Scientist: The target is an IrrE N-terminal-like domain-containing protein, with this sequence: MGFRRGFKTEANSRAQEVRWELGLGALDRLDPWVLAEHLLIEVWPLSVLQDTAPSVTHLLEVEPQVFSGVTVFRGHKRVIVHNDSHTPPRQNSDVAHEEAHALLFHPPTPAIDDRGCRHWDQDLEDEASWLGAVLLVTEDAALEIARERRWRTVEDAATHFGVSVEMINFRLNMTGARRRVERGRQRWGRG

The starting minibinder is: LREGESLGFRASFSRPSRQNEEAVRKRRRARDFVDRLDARGDDSEEALAELIGLVIDRIAALLA

A model of the two together, with the target as the first chain:
Amino acid sequence: MGFRRGFKTEANSRAQEVRWELGLGALDRLDPWVLAEHLLIEVWPLSVLQDTAPSVTHLLEVEPQVFSGVTVFRGHKRVIVHNDSHTPPRQNSDVAHEEAHALLFHPPTPAIDDRGCRHWDQDLEDEASWLGAVLLVTEDAALEIARERRWRTVEDAATHFGVSVEMINFRLNMTGARRRVERGRQRWGRG
Amino acid sequence: LREGESLGFRASFSRPSRQNEEAVRKRRRARDFVDRLDARGDDSEEALAELIGLVIDRIAALLA
């Protein structure tokens, strides 16, 4: 992922600020629904629209993998619609991704226009995926997971943070947490 | 009261959409319908659900 200069540091700071506002420490589980309430964002499960829109049943039951979520704006009101057929850890990541767009002030973009398929900015999606992951698993959390003290396995950590094992491994890899923890043990032993 | 208030959305897809002539034609018809619905200015929860459902239908058509 190629990010604008300083984005990863900004994302860490933004996640810290959010956690301070919610009264959470860096190692606490962050519930995206609690964050949505704090941000004044409504969260609607896709299934509540089953009787309203013909495509909803298809996205819930036939091809659930193609739709994770959308934010719909009406005036200044934001509504996140997420695919509630996904596993609970995936739903947390999907909602956090949409909240990251709000926290980064990403503007609304029509998904469709009459000039063809409108490209949405992949850089903004990459930013939202990154900040969404940092919100759920902080840099300090990744370091503590790598120490294997509070959580003996990545599975235990995944359960605590309410995310998939894949998300835990993503955070461990992208922070270099395992290598950083090992280096700290070696340096401390020398001195 | 809500007449003239803008509607918008930001879609997040699990994978890139595909383009074809059928999808383009479906998008044109859906856009025309949304424009007419938006002009009513109805802000009831039922109207909001209908607007969101229309957005979901268009997203589904884009992903097909």
């Amino acid at each position: 992922m190629g990010f604008r200069r300083g984005f990863k540091t900004e994302a860490n700071s933004r996640a810290q600020e959010v956690r301070w506002e919610l009264g959470l420490g860096a190692l606490d589980r962050l519930d995206p629904w609690v964050l949505a309430e704090h941000l004044l964002i409504e969260v609607w499960p896709l299934s509540v629209l089953q009787d309203t829109a013909p495509s909803v049943t298809h996205l819930l039951e036939v091809e659930p993998q193609v739709f994770s979520g959308v934010t719909v704006f009406r005036g200044h009101k934001r509504v996140i619609v997420h695919n509630d057929s996904h596993t609970p850890p995936r739903q947390n990541s999907d909602v956090a991704h949409e909240e990251a767009h709000a926290l980064l002030f990403h503007p609304p973009t029509p998904a469709i226009d009459d000039r063809g398929c409108r490209h949405w900015d992949q850089d903004l999606e990459d930013e939202a995926s990154w900040l969404g992951a940092v919100l759920l698993v902080t840099e300090d959390a990744a370091l503590e997971i790598a120490r294997e003290r509070r959580w003996r396995t990545v599975e235990d950590a995944a359960t605590h943070f309410g995310v998939s094992v894949e998300m835990i491994n993503f955070r461990l890899n992208m922070t270099g947490a395992r290598r950083r923890v090992e280096r700290g043990r070696q340096r401390w032993g020398r001195g | 009261l809500r007449e003239g208030e803008s509607l918008g959305f930001r879609a997040s897809f699990s994978r890139p959409s595909r383009q074809n002539e059928e999808a383009v034609r479906k998008r044109r018809r859906a856009r025309d319908f949304v424009d007419r619905l938006d002009a009513r200015g109805d802000d009831s929860e039922e109207a909001l659900a209908e607007l969101i459902g229309l957005v979901i239908d268009r997203i589904a058509a884009l992903l097909a």

Colleague: All the structures and binding outcomes here are computed, and none is measured.

Scientist: What does D57K, in the binder's second helix, do?

Colleague: It is predicted to diminish binding. The charge flips from negative to positive, but neither version can be placed reliably on the target, so contacts offer no explanation. The starting sequence remains the working design.

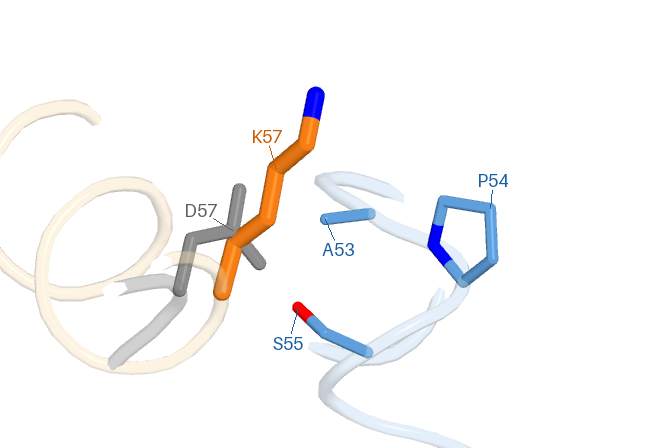
Binder mutation D57K, with the old side chain in gray, the new one in orange, and target A53, P54 and S55 in blue. In every panel, a dashed line is a polar contact in that particular model; the text counts only contacts that most of the models share.

Scientist: And F13T, in the binder's strand?

Colleague: Computed binding goes up sharply, and this mutant becomes the working design. The binder now has a credible placement, in which T13 just grazes target V66 and F67. Threonine suits strands and is much smaller than phenylalanine, so it may let the strand settle against the target.

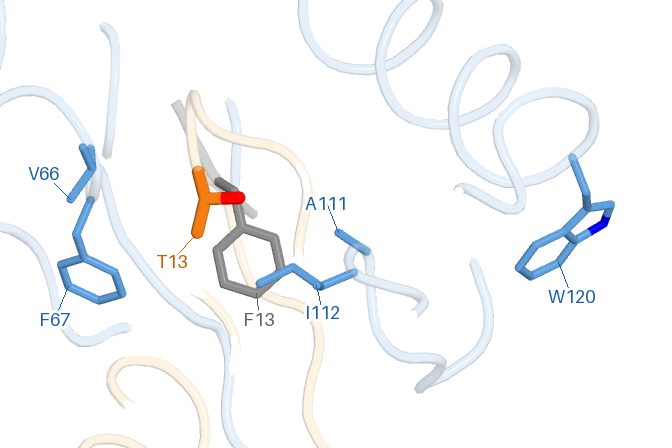
Binder F13T with target V66, F67, I112 and W120.

Scientist: What about Q19H in a loop, together with I59V in the second helix?

Colleague: Predicted binding is about the same, so neither is kept. Binder Q19 only brushes target D114, and histidine finds no lasting partner. Binder I59 rests on target F67 and V70, while the shorter valine retains F67, which may be enough.

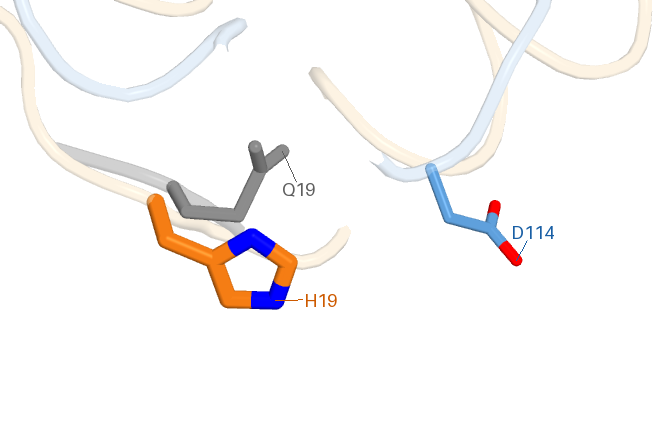
Binder Q19H with target D114.

Scientist: How does E5R, in the binder's opening loop, fare?

Colleague: It is strongly disfavored by the calculation. Neither side chain engages the target steadily, so local contacts don't explain it. The binder shifts, however, gaining a backbone hydrogen bond from its D42 to target R74, while its S12 and S14 lose hydrogen bonds to target E98 and V66, respectively.

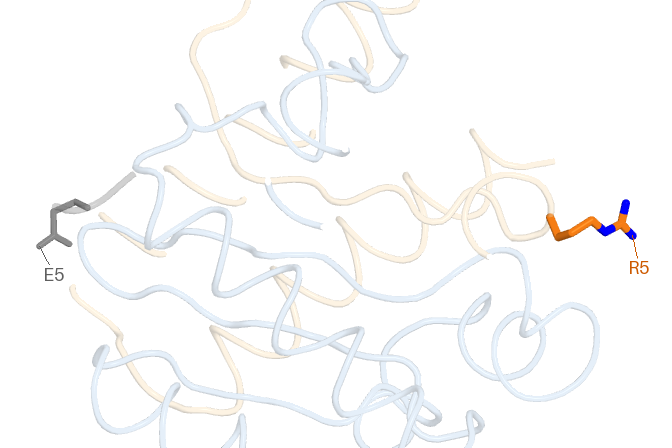
Binder E5R, with the old binder laid onto the new pose and no target residue near enough to draw.

Scientist: Back at binder position 57, what happens with D57N?

Colleague: Computed binding goes down, so aspartate stays. Asparagine preserves the hydrogen bonds to the side chain and backbone of target S55, but loses the packing against target A53. Since lysine is also disfavored, the negative charge may matter, perhaps by strengthening those bonds.

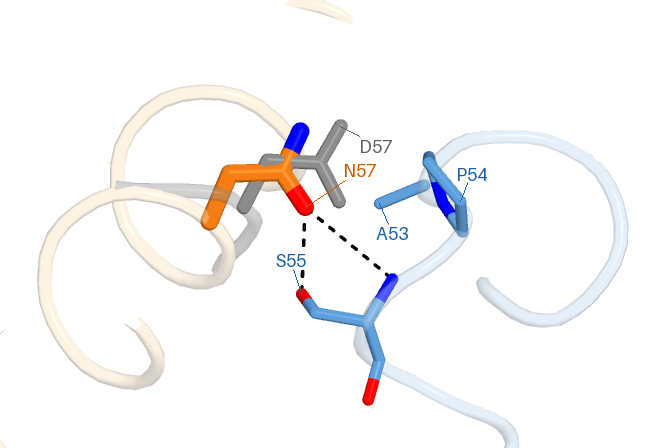
Binder D57N beside target A53, P54 and S55.

Scientist: And I59K, in the same helix?

Colleague: Predicted binding is far weaker. Lysine still lies against target F67 but loses V70, and the binder moves, breaking backbone bonds from its S6 and G8 to target G75 and F73. Valine also gives up V70 without evident harm, so the likelier problem is a charge in a hydrophobic patch.

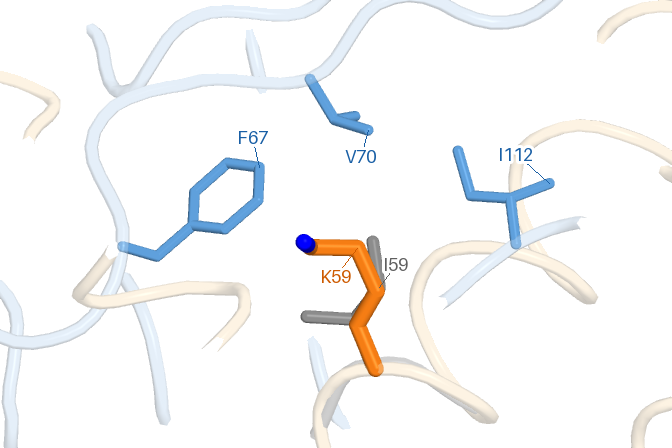
Binder I59K with target F67, V70 and I112.

Scientist: What does S14R do, just past the binder's strand?

Colleague: It makes a much poorer predicted binder. Serine hydrogen-bonds to the backbone of target Q65 and pairs its own backbone with target V66. Arginine holds neither, and in the altered pose binder S12 loses its backbone bond to target S68. A long, positive side chain seems to fit badly here.

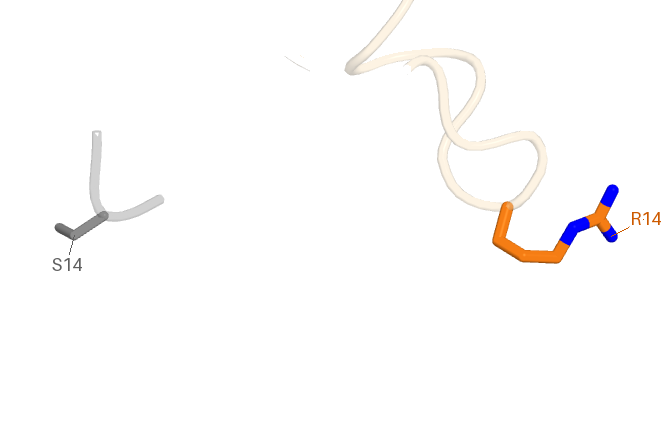
Binder S14R, with the old binder overlaid on the new pose and no target residue within drawing range.

Scientist: What about A11W, within the strand?

Colleague: Computed binding drops steeply. Alanine sits snugly on target V70, whereas tryptophan only skims target F67, G69, V70 and E125. Binder S12 and S14 lose backbone bonds to target S68 and V66, which suggests that the large ring pries the strand away.

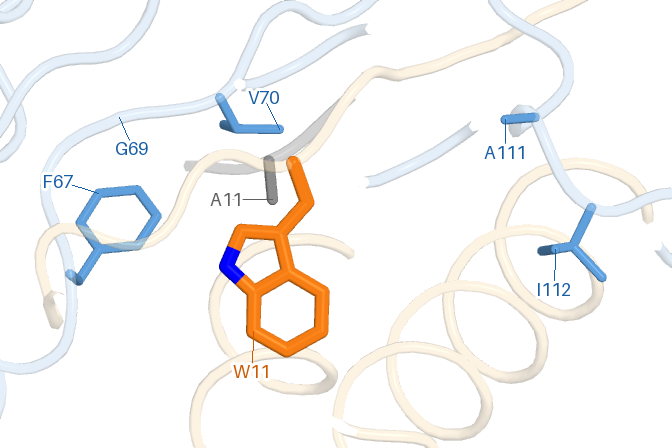
Binder A11W with target F67, G69 and V70.

Scientist: Suppose L7V in the strand comes with R29E in the first helix?

Colleague: The pair is predicted to boost binding, and both enter the working design. Binder L7 lightly touches target V72 and F73, while valine packs against target A111. Binder position 29 has no stable contact either way, and binder L51 and L63 lose packing on target R74 and V66. Valine's preference for strands could help, but neither mutation can be credited alone.

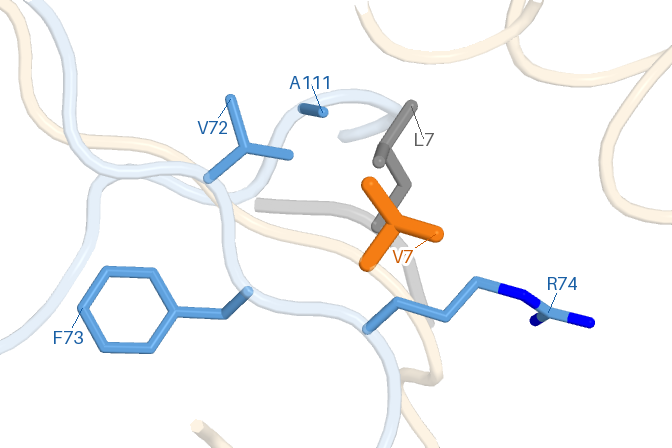
Binder L7V with target V72, F73, R74 and A111.

Scientist: And R2A in the opening loop, plus S12Y in the strand?

Colleague: That mutant is a poorer predicted binder. Alanine removes a salt bridge to target D113, along with a possible repulsion from target R115. Binder S12 pairs with the backbone of target S68 and G69 and hydrogen-bonds to target H97, E98 and E125. Tyrosine merely leans on S68, and the binder is displaced. Losing that polar network is a plausible cause, though R2A may contribute.

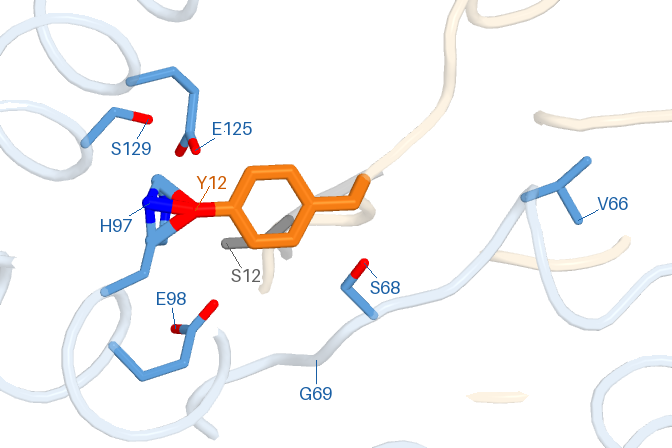
Binder S12Y with target S68, G69, H97, E98 and E125.

Scientist: How about S14D in the loop, with R31K in the first helix?

Colleague: Computed binding hardly moves, and the working design is unchanged. Aspartate loses the bond to target Q65, but keeps the backbone pairing with target V66, packs against it and forms a salt bridge with target R90. That nearby positive charge may also help explain the S14R result. At binder position 31, lysine rests on target I112 as arginine does.

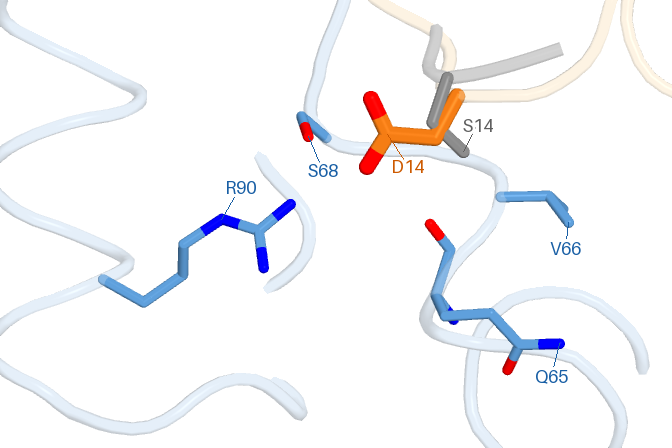
Binder S14D with target Q65, V66, S68 and R90.

Scientist: What does L62H do, near the end of the second helix?

Colleague: Predicted binding is weaker. Leucine lies against target W120, while the more polar histidine has no persistent contact. Binder L63 picks up target V66, but that apparently doesn't make up for the lost hydrophobic packing.

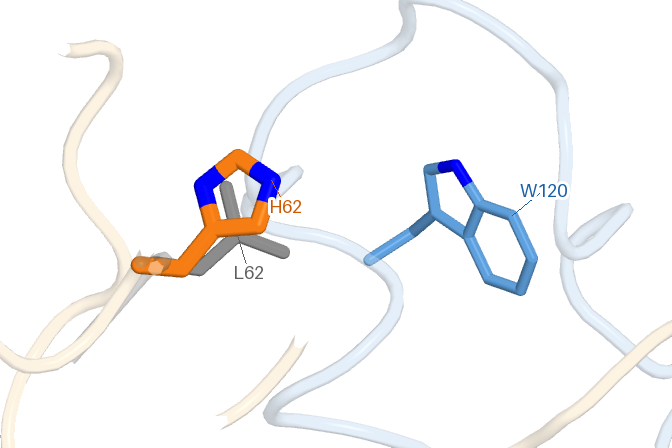
Binder L62H with target W120.

Scientist: And G53L, in the middle of that helix?

Colleague: It is disfavored by the calculation. Glycine scarcely reaches target A53, whereas leucine packs against target L49 and T52. Other contacts rearrange: binder I52 trades target L49 for V81, and binder D57 and V7 lose target A53 and A111. Despite some new packing, the added bulk may displace neighbors that already fit well.

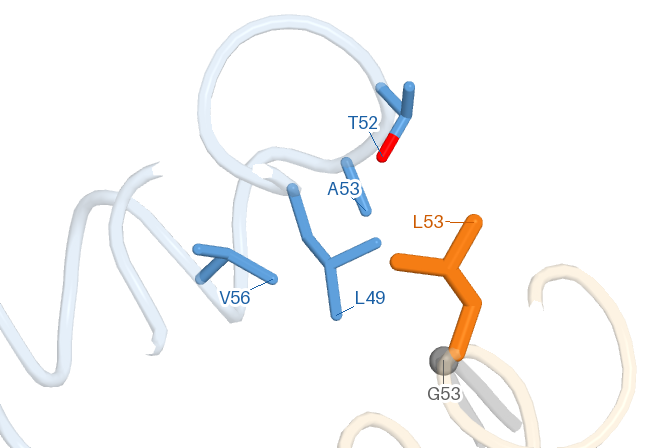
Binder G53L with target L49, T52, A53 and V56.

Scientist: What about L1M, at the binder's N-terminus?

Colleague: Predicted binding is essentially unchanged, and leucine stays. Methionine gives up leucine's packing on target F73 and P108, and binder V7 loses target A111. Those contacts therefore seem to contribute little.

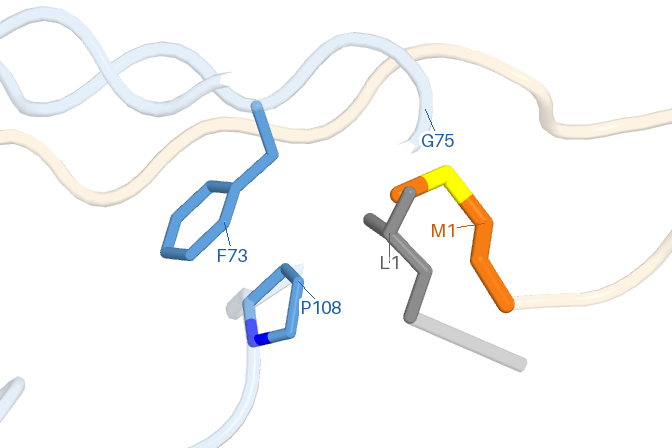
Binder L1M with target F73, G75 and P108.

Scientist: How does A60P, in the second helix, come out?

Colleague: It is predicted to diminish binding greatly. Alanine has only glancing contact with target S55 and L59, and proline loses even that. Binder D57 also comes off target A53, and binder R58 loses its hydrogen bond to the backbone of target A111. Proline lacks the amide hydrogen that a helix relies on, so it probably distorts this stretch.

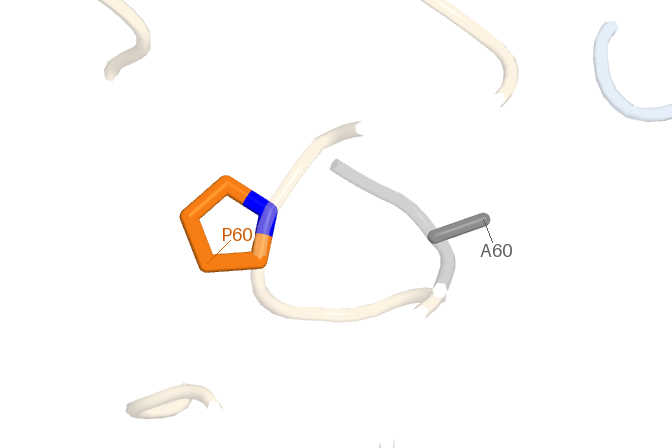
Binder A60P, with the old binder superimposed on the new pose and no target residue close enough to show.

Scientist: And S17L, in the loop after the strand?

Colleague: Predicted binding is stronger, so it joins the working design. Serine lies against target W120, while leucine packs on target I112. Binder L62 also moves onto I112 as binder R31 leaves it, and binder F9 gains a backbone hydrogen bond to target T109 while losing target V72. A small hydrophobic cluster around I112 may account for the gain.

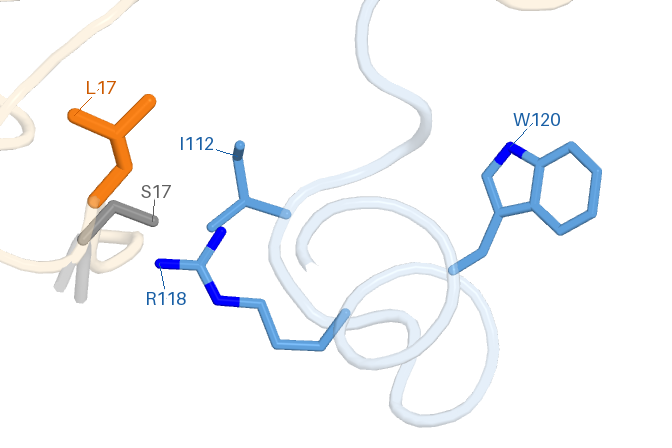
Binder S17L with target I112, R118 and W120.

Scientist: What happens with L17D at that same position?

Colleague: Computed binding goes down a long way, so leucine is retained. Aspartate leaves target I112 and only brushes target R118, and binder F9 loses its new bond to target T109. Binder R27 gains packing on I112 and a salt bridge to target D114, apparently without compensating. Charge seems ill suited to this nonpolar spot.

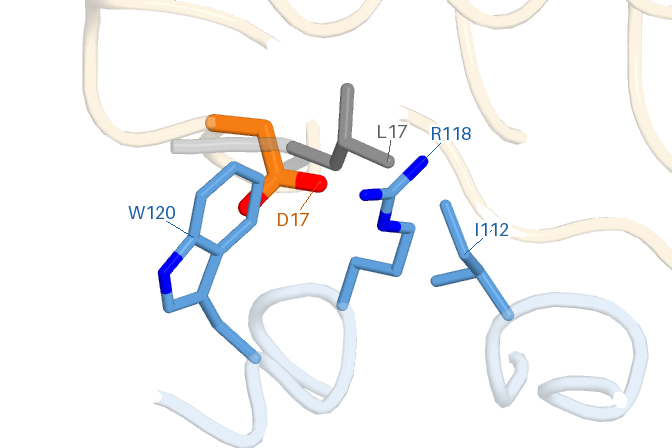
Binder L17D with target I112, R118 and W120.

Scientist: And L51K, in the second helix?

Colleague: The mutant is a far poorer predicted binder. Leucine only grazes target R74 and lysine has no steady partner, so direct contacts explain little. Elsewhere, binder I52 swaps target V79 for V81, and binder L62 loses target I112. Lysine may disturb the binder's own packing or be repelled by R74.

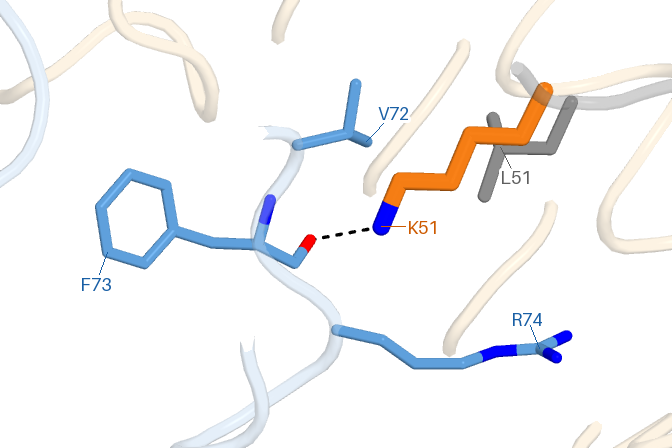
Binder L51K with target V72, F73 and R74.

Scientist: Which design ranks highest overall?

Colleague: The one carrying L7V, F13T, S17L and R29E. Its predicted binding is far stronger than that of the start, and its interface is modelled with confidence. Its sequence is: LREGESVGFRASTSRPLRQNEEAVRKRREARDFVDRLDARGDDSEEALAELIGLVIDRIAALLA

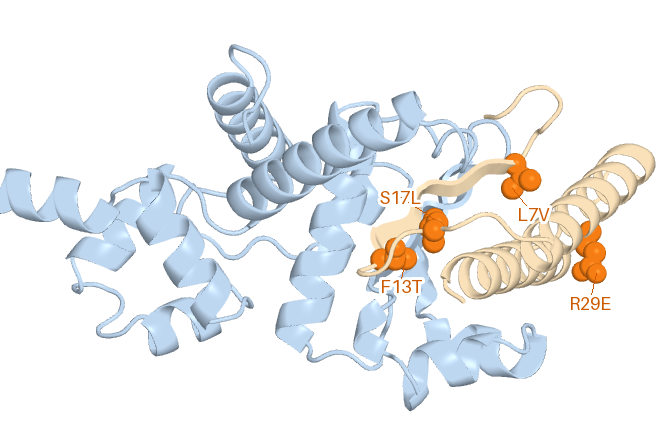
The whole final complex, with the target in pale blue, the binder in pale orange, and side chains that differ from the start as orange spheres.

Scientist: So what does this target want from a binder?

Colleague: The predictions favor a strand that pairs with the target's own, with binder G8, R10, S12 and S14 making backbone bonds along target V66 to F73. Compact side chains suit much of this stretch: alanine at binder position 11, threonine at 13, and probably serine at 12, which reaches target H97 and E98. Position 14 takes serine and appears to tolerate aspartate. In the model, binder R10 forms salt bridges with target D121 and E125, binder R15 with target E63, and binder D38 with target R74, though no mutant tests these.

The calculations also favor a helix with a hydrophobic face. Binder L48, I52, V55, I56 and I59 cover a target surface that includes W44, L46, L49, F67, V70 and V72, while aspartate at binder position 57 hydrogen-bonds to target S55. Leucine is preferred at binder positions 17 and 62, where it meets target I112.

The predictions disfavor charge in place of the binder's hydrophobic residues at 17, 51 and 59, arginine at 5 or 14, and lysine or asparagine at 57. They also argue against proline at 60 and bulky side chains at 11, 13 and 53, even where the larger residue makes new contacts.